Fitting a nanobody to the strands and loops of uS17

A surface that mixes charged side chains, greasy ones and exposed backbone poses an awkward chemical problem. A binder has to cover the nonpolar parts while finding partners for the polar groups it takes away from water. Here that surface belongs to the small ribosomal subunit protein uS17 from the Patescibacteria group, and the binder is a nanobody. Every structure and binding outcome below is computed, not measured.

The target sequence is MTTTNSSKRTDVRRSLIGTVTSNAMAKTIVVRVERMVQHPKYGKTYMVSKKYKAHDAEGKARLGDVVEIQETRPLSADKRWRYIKTITENK

The starting nanobody is EVQLVESGGGVVQPGGSLRLSCAASGSILSPQLMAWYRQAPGKQRELVALILLNGLENSADSVKGRFTISRVNAKDTVYLQMNSLRPEDTALYYCYMADTVNFLLLSYWGQGTLVTVSS

Modelled complex:
């Protein structure tokens, strides 16, 4: 079966916005992403937080930056995201 | 469908103050990011200030200490308090919001509100 999918759903790349919480590893940043979710049964909202490892080949992201990362092919066992751009630099 | 409605622009003298507001219609969840951009005649659009869902905020160096961004998550509303206005702050100010729906980043822009700082 060919993986060349004519459907739009298999070519959509996920993007996330978050804050860089670590850039200690070579070409790798950790980005904390927070978003509000609504409970499916009760309707109340709550904030969830998750950390993502992202590839930063050029080392552009700095600790505390607000960045956009985008889903990519796996670069290692636990690195499936890449740095796209800095939205704002840390002060 | 989400629409952003800006208000609060106007004409003000140097040193004056204005408060911009922007509300999102149709949203049930607070956007991850709310921001204000501006575009002066003949210049590219630039980020003025942003605020994240957790309250972390940042602003352009040119407006630090003079402009304060804030948000009210329950109303999906963002504000920009502009103090000590200068003629170089004259621009069309755009509200911007970004949110993730099913890991897709969606972006929304307002139509802009004009701020004119002149004597």
């Amino acid at each position: 079966m060919t993986t060349t999918n004519s459907s739009k759903r298999t070519d959509v790349r996920r993007s996330l916005i978050g804050t860089v919480t670590s850039n200690a590893m070579a070409k790798t940043i950790v980005v904390r992403v927070e978003r509000m979710v609504q409970h499916p049964k009760y309707g109340k909202t709550y904030m969830v937080s998750k950390k993502y490892k992202a590839h930063d080949a050029e080392g552009k992201a700095r600790l505390g930056d607000v960045v956009e990362i985008q889903e990519t092919r796996p670069l290692s066992a636990d690195k499936r995201w890449r740095y796209i751009k800095t939205i704002t630099e840390n002060k | 469908e989400v629409q952003l409605v800006e208000s609060g622009g106007g004409v003000v003298q140097p040193g004056g103050s204005l408060r911009l507001s922007c509300a999102a219609s149709g949203s049930i969840l607070s956007p991850q990011l709310m921001a204000w951009y501006r575009q002066a005649p003949g210049k590219q659009r630039e980020l003025v200030a942003l605020i994240l869902l957790n309250g972390l905020e940042n602003s352009a160096d040119s407006v630090k200490g003079r402009f304060t961004i804030s948000r009210v998550n329950a109303k999906d509303t963002v504000y920009l308090q502009m103090n000590s206005l200068r003629p170089e702050d004259t621009a069309l100010y755009y509200c911007y919001m970004a949110d993730t729906v099913n890991f897709l980043l969606l972006s929304y822009w307002g139509q802009g509100t004009l701020v004119t700082v002149s004597s």

Residues are numbered sequentially along each chain, with no antibody scheme. Each variant mutates the current lead, initially the starting nanobody, and is compared with it.

Does Q32E raise, lower or preserve binding to the target? It is predicted to lower it. The binder's Q32, in CDR1, hydrogen bonds to the backbone of target E34 and lies against R35. With glutamate, the complex cannot be modelled reliably, so any explanation is tentative. Glutamine can donate a hydrogen bond while charged glutamate cannot, and the new charge may be unwelcome near E34.

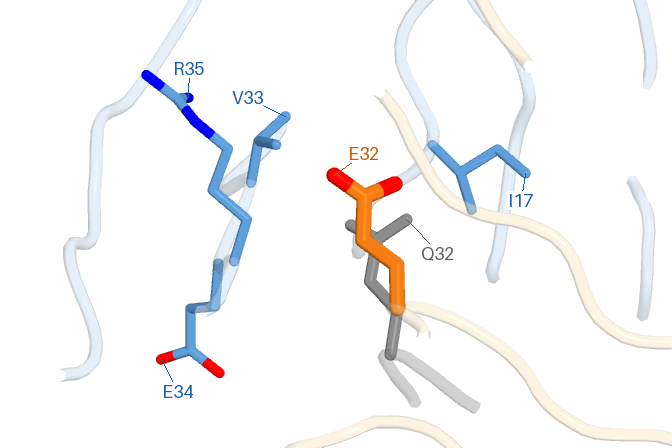
Q32E beside target I17, E34 and R35, with the old side chain gray, the new one orange and target residues blue. Dashes in these pictures mark polar contacts in a single prediction; the text follows the consensus of the predictions, so the two can differ.

Does L33F strengthen or weaken the complex? It weakens the predicted complex. The leucine, also in CDR1, rests on the target's I17 and I87. Phenylalanine is hydrophobic too, but its rigid ring may be too bulky here. The variant has no dependable pose in which to check that idea.

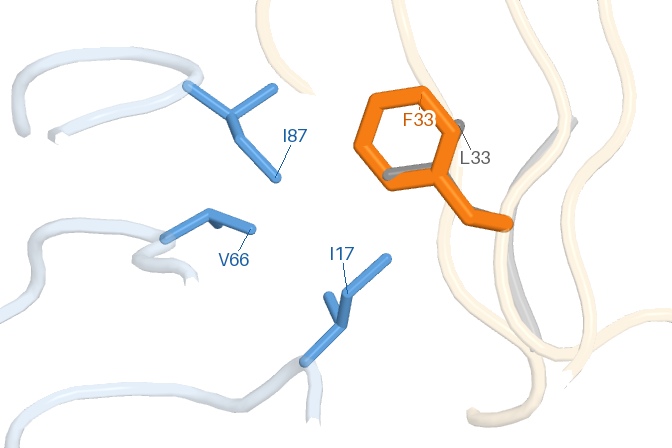
L33F laid onto the earlier design's pose, with target I17, V66 and I87.

Would N58R hurt how this binder sticks to the target? No, it should help a great deal. The CDR2 asparagine touches target T88 and hydrogen bonds to the backbone of E89. Arginine keeps both, and adds hydrogen bonds to the target's G64 backbone and N90. Its length and ability to donate in several directions probably let it tie these segments together. The pose also shifts, and binder D61 gains a salt bridge with target K91. N58R is carried forward in the current lead.

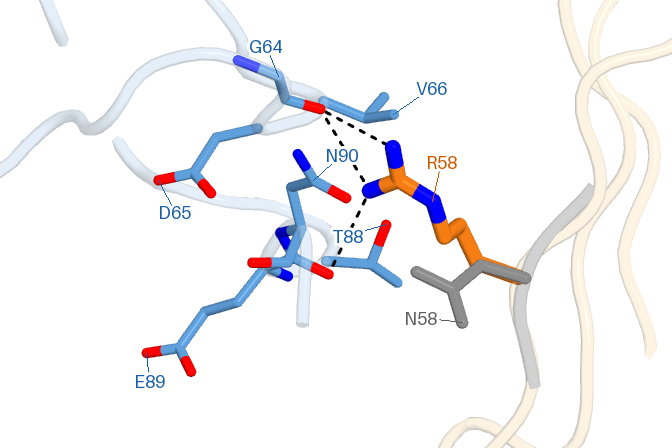
N58R with the old binder laid onto the new pose, near target G64, T88, E89 and N90.

What is the effect of L53F on binding? It is strongly unfavourable in the prediction. This CDR2 leucine nestles against the target's R35, M36 and M47. Phenylalanine keeps the methionines but loses R35, and the neighbouring binder residue N54 parts from M47. A flat ring seems a poor substitute for a branched chain on this patch.

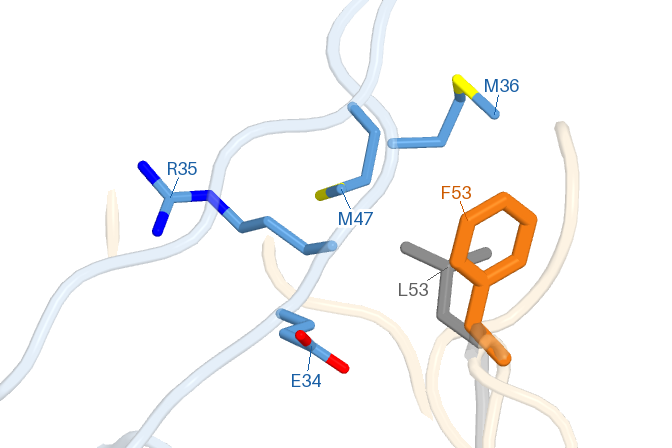
L53F with target R35, M36 and M47.

What does R58S do to affinity? It sharply lowers the predicted affinity. Serine touches and hydrogen bonds to target T88, but arginine's links to G64, E89 and N90 disappear and the pose shifts. Being polar is apparently not enough here without the length to reach those partners.

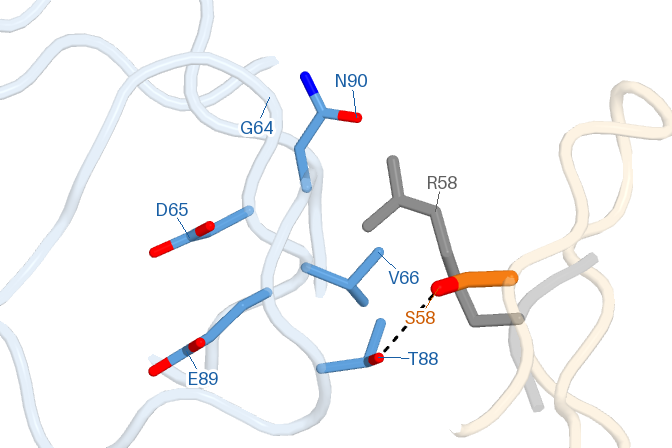
R58S with target G64, T88, E89 and N90.

Is binding raised, lowered or preserved by L33Y? Modelled binding is lowered. In the current lead, L33 touches just I17 on the target, while tyrosine reaches I87 as well. Yet a backbone hydrogen bond between binder S107 and target D11 is lost. As with phenylalanine, accommodating a ring may cost more than its contact returns.

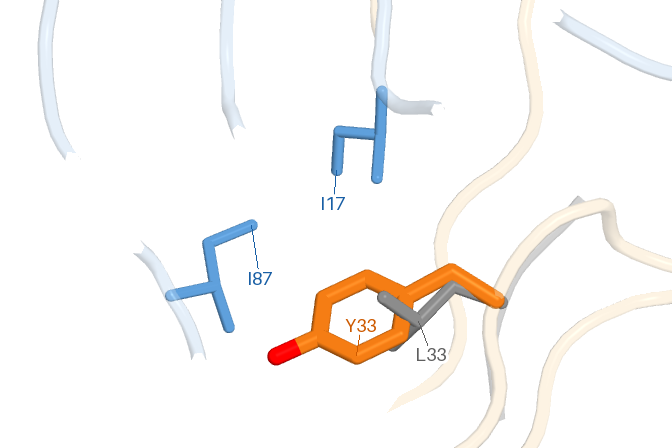
L33Y with target I17 and I87.

Is the complex stronger or weaker with L50T? It is computed to be weaker. Both leucine and threonine at this CDR2 position meet target T88, so the local contacts do not explain the drop. Farther away, the binder's F103 loses target Y52 and W81 while gaining R14. The smaller, more polar residue may seat the binder differently.

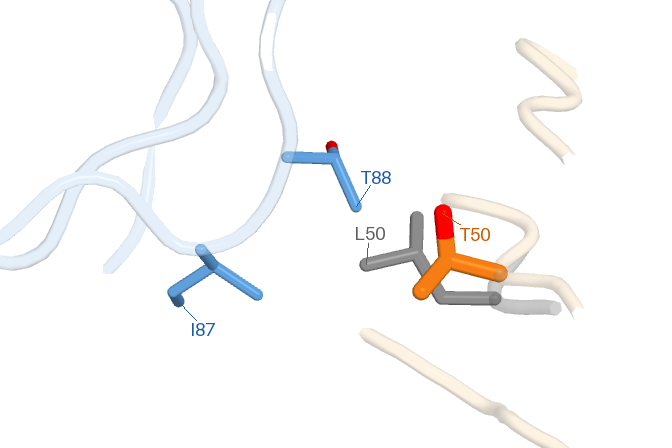
L50T with target I87 and T88.

Would Y108H hurt the binder's hold? Yes, it is predicted to hurt. The CDR3 tyrosine only grazes target R9, and histidine makes no lasting contact. So faint an interaction hardly accounts for the result. Binder T100 also leaves target L16, and F103 leaves Y52 and W81, suggesting that the tyrosine helps position its own loop.

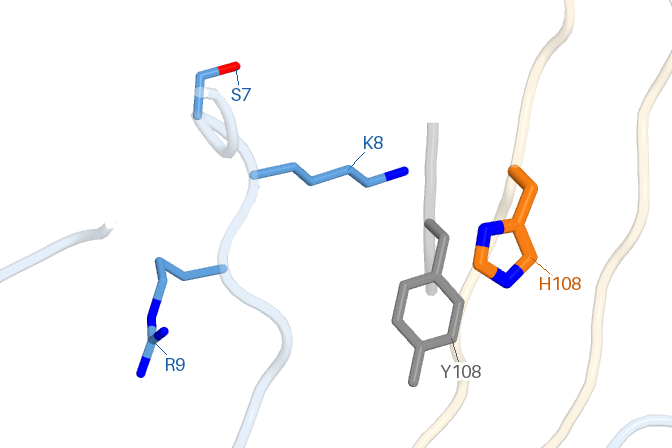
Y108H with target S7, K8 and R9.

How does L104A affect binding? Unfavourably: predicted binding suffers. This CDR3 leucine covers the target's V12 and R14, which alanine is too short to hold. Next door, binder L105 loses its backbone hydrogen bond to target R13. The leucine plausibly helps pin this stretch of the target alongside CDR3.

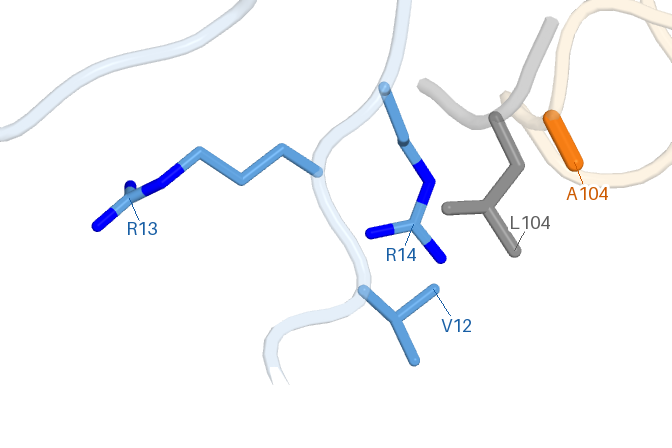
L104A with target V12, R13 and R14.

What happens to affinity with L53M? Predicted affinity falls. Methionine retains all of leucine's target partners, R35, M36 and M47, and adds E34, although binder L29 loses M36 and S107 loses its backbone bond to D11. A longer contact list need not mean a better fit, and the flexible chain may fill the space less snugly.

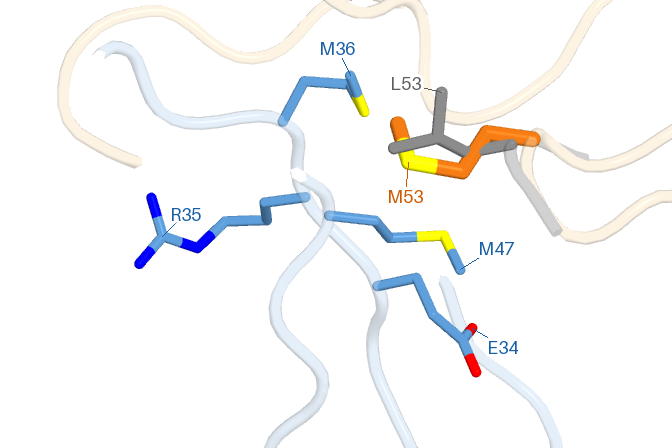
L53M with target E34, R35, M36 and M47.

Does N54R raise, lower or preserve binding? It lowers it in the model. The CDR2 asparagine hydrogen bonds to target E34 and touches M47. Arginine keeps both neighbours and forms a salt bridge with E34, but the binder's L106 and S107 lose their links to target V12 and D11. The ion pair may not repay the cost of desolvating and ordering a long, charged side chain.

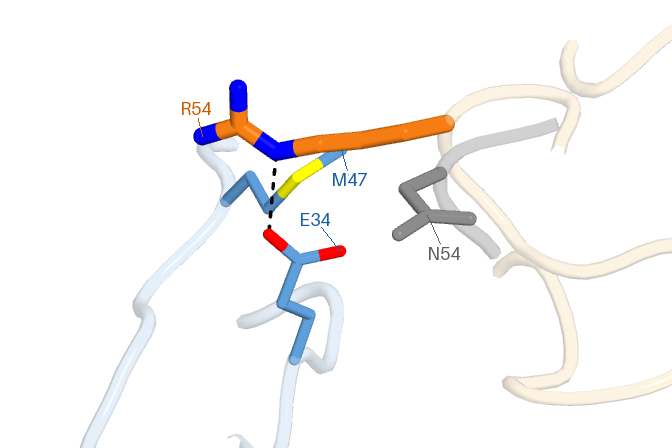
N54R with target E34 and M47.

Does T100L strengthen or weaken the complex? It strengthens the modelled complex. The CDR3 threonine touches target L16, while leucine spans L16 and R35. The pose shifts, giving binder S30 and Q32 new hydrogen bonds to the target backbone at M36 and I17, respectively, though some contacts go, including that of Q32 with R35. The larger nonpolar chain probably fills the gap and settles CDR1 against the strands. T100L joins N58R in the current lead.

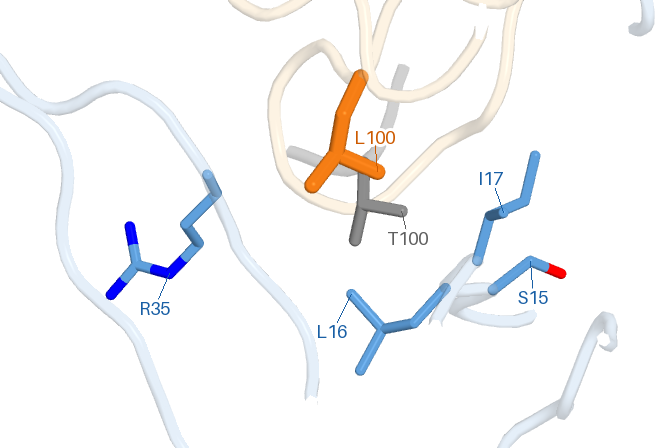
T100L with target L16, I17 and R35.

Would L53V hurt how the binder sticks? Yes, it is expected to. Leucine now lies against target E34, R35 and M36, and the shorter valine misses R35. Binder L100 loses R35 too, and S30 loses its bond to the M36 backbone. Since a ring, a flexible chain and a shorter branch all fare worse, leucine's particular shape seems to matter.

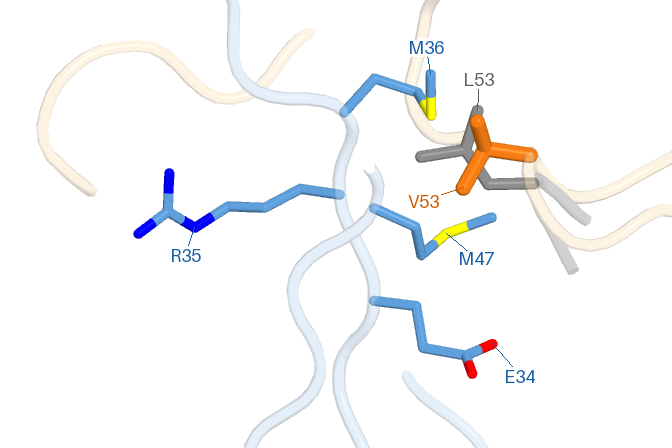
L53V with target E34, R35 and M36.

What effect does L33A have on binding? A neutral one: predicted binding is about the same. Leucine contacts target I17 and I87 in this lead, whereas alanine just brushes I17, and binder L47 picks up target T88. Position 33 thus appears to tolerate shrinking better than aromatic bulk. The current lead keeps its leucine.

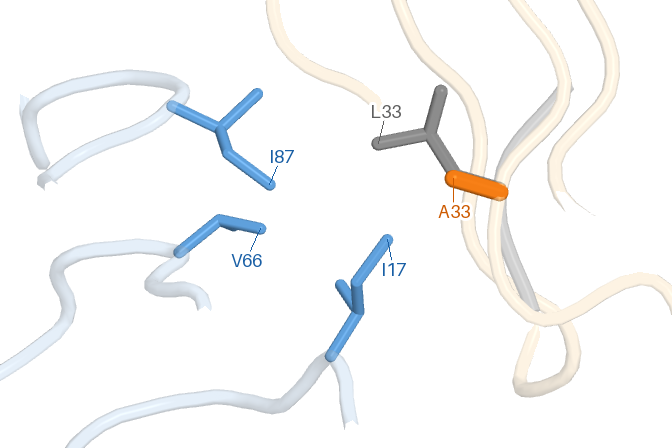
L33A with target I17, V66 and I87.

What does L100Y do to affinity? It lowers the computed affinity by a wide margin. Tyrosine keeps target L16, gives up R35, and reaches S15 and I17, hydrogen bonding to the I17 backbone. Meanwhile, binder Q32 loses its own bond to that backbone, and S30 loses its bond to M36. The ring seems to compete with CDR1, undoing the arrangement that leucine supports.

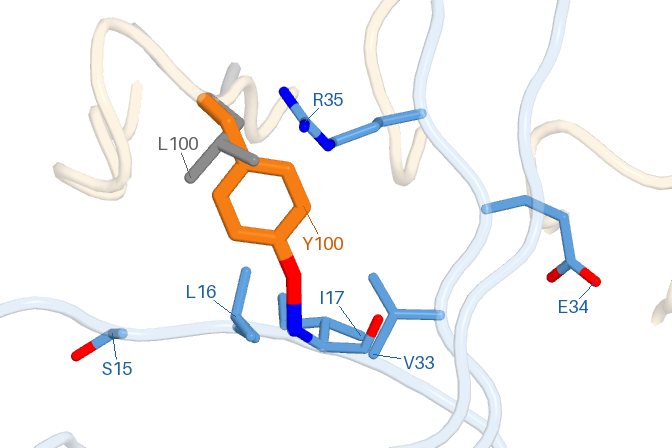
L100Y with target S15, L16, I17 and R35.

In the current lead, does Q32E raise, lower or preserve binding? It is predicted to lower it greatly. Glutamine now hydrogen bonds to the target backbone at both I17 and E34. Glutamate loses these bonds and only skims E34 and R35, while the binder's S30 bond to M36 and L100 contact with R35 also go. This fits a need for a neutral donor, which a nearby positive charge on the target does not override.

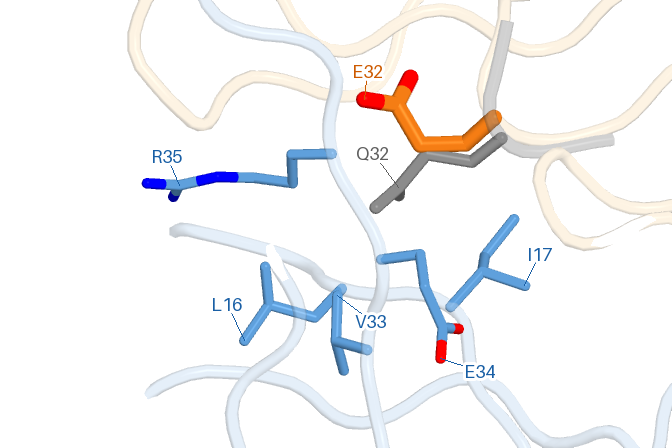
Q32E with target I17, E34 and R35.

Does L106K strengthen or weaken the complex? It does neither appreciably, by prediction. The CDR3 leucine touches target K8, and lysine finds no stable partner. That contact near the target's N-terminus probably contributes little, and the new charge can presumably stay in water. The mutation is not kept.

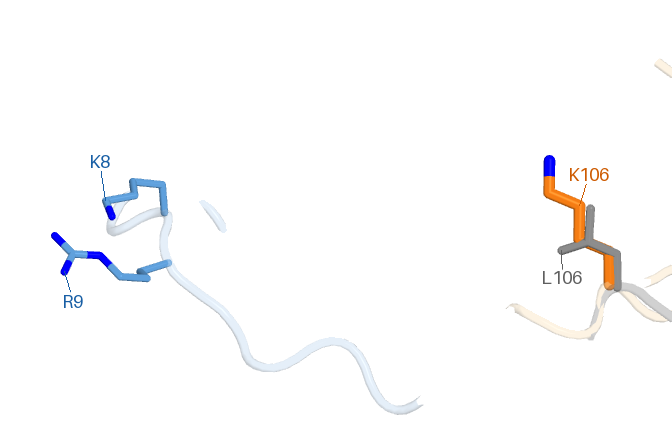
L106K with target K8 and R9.

Would L52S hurt the binder's grip? Yes, the prediction says it would. This CDR2 leucine sits against target V66, and the small, polar serine no longer holds on to the target. With no other contact changes apparent, the lost hydrophobic pairing is the likeliest cause.

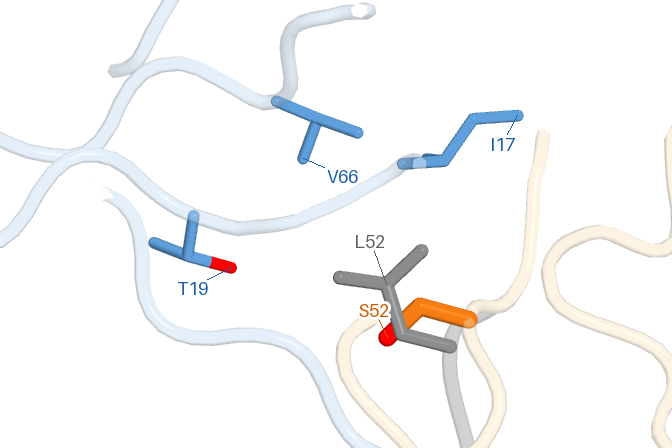
L52S with target I17, T19 and V66.

How does L106F affect binding? Modelled binding is essentially unaltered. Phenylalanine trades leucine's contact with target K8 for one with R9. Both a charge and a ring are tolerated here, suggesting a permissive edge of the interface. Leucine stays.

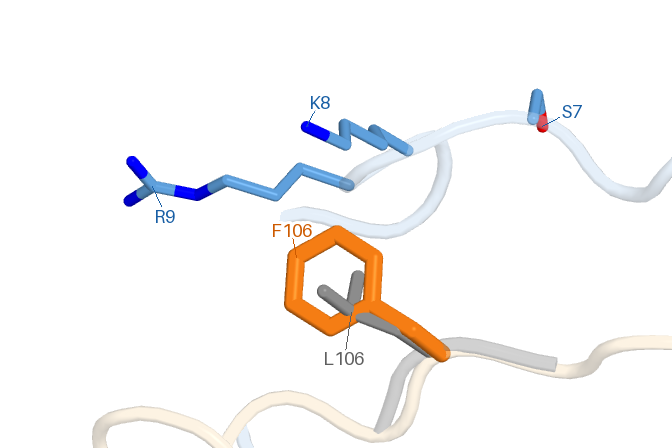
L106F with target K8 and R9.

The best design overall is N58R/T100L, which has a confidently modelled interface and is predicted to bind far better than the starting nanobody.

Its sequence is EVQLVESGGGVVQPGGSLRLSCAASGSILSPQLMAWYRQAPGKQRELVALILLNGLERSADSVKGRFTISRVNAKDTVYLQMNSLRPEDTALYYCYMADLVNFLLLSYWGQGTLVTVSS

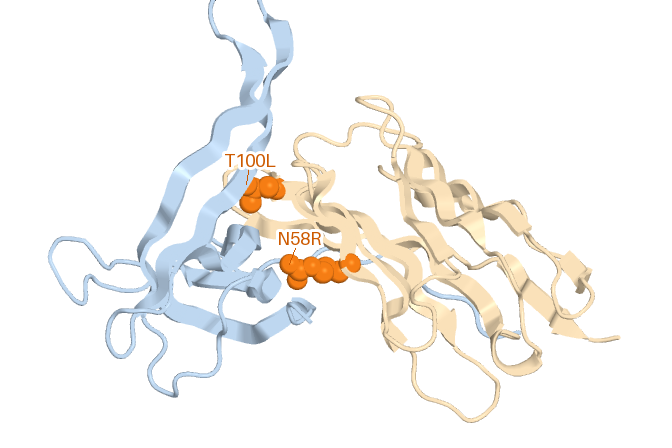
The whole final complex, with the target pale blue, the binder pale orange and the N58R and T100L side chains as orange spheres.

On this target, the predictions favor well-placed hydrogen bond donors surrounded by aliphatic side chains of the right size. Binder position 58 wants arginine's reach to target G64, E89 and N90. Position 32 wants glutamine for the backbone at target I17 and E34, and position 54 does better with asparagine than arginine opposite E34. Leucine is the preferred residue among those tried at binder position 100 against target L16 and R35, at 53 against E34 through M36, at 52 against V66, at 50 against T88 and at 104 against V12.

The same predictions argue against aromatic rings at binder positions 33, 53 and 100, a negative charge at 32, methionine or valine at 53, histidine in place of Y108, and shortening the side chains at 50, 52, 58 or 104. The room for variation lies at position 33, which accepts alanine, and at 106, which accepts lysine or phenylalanine.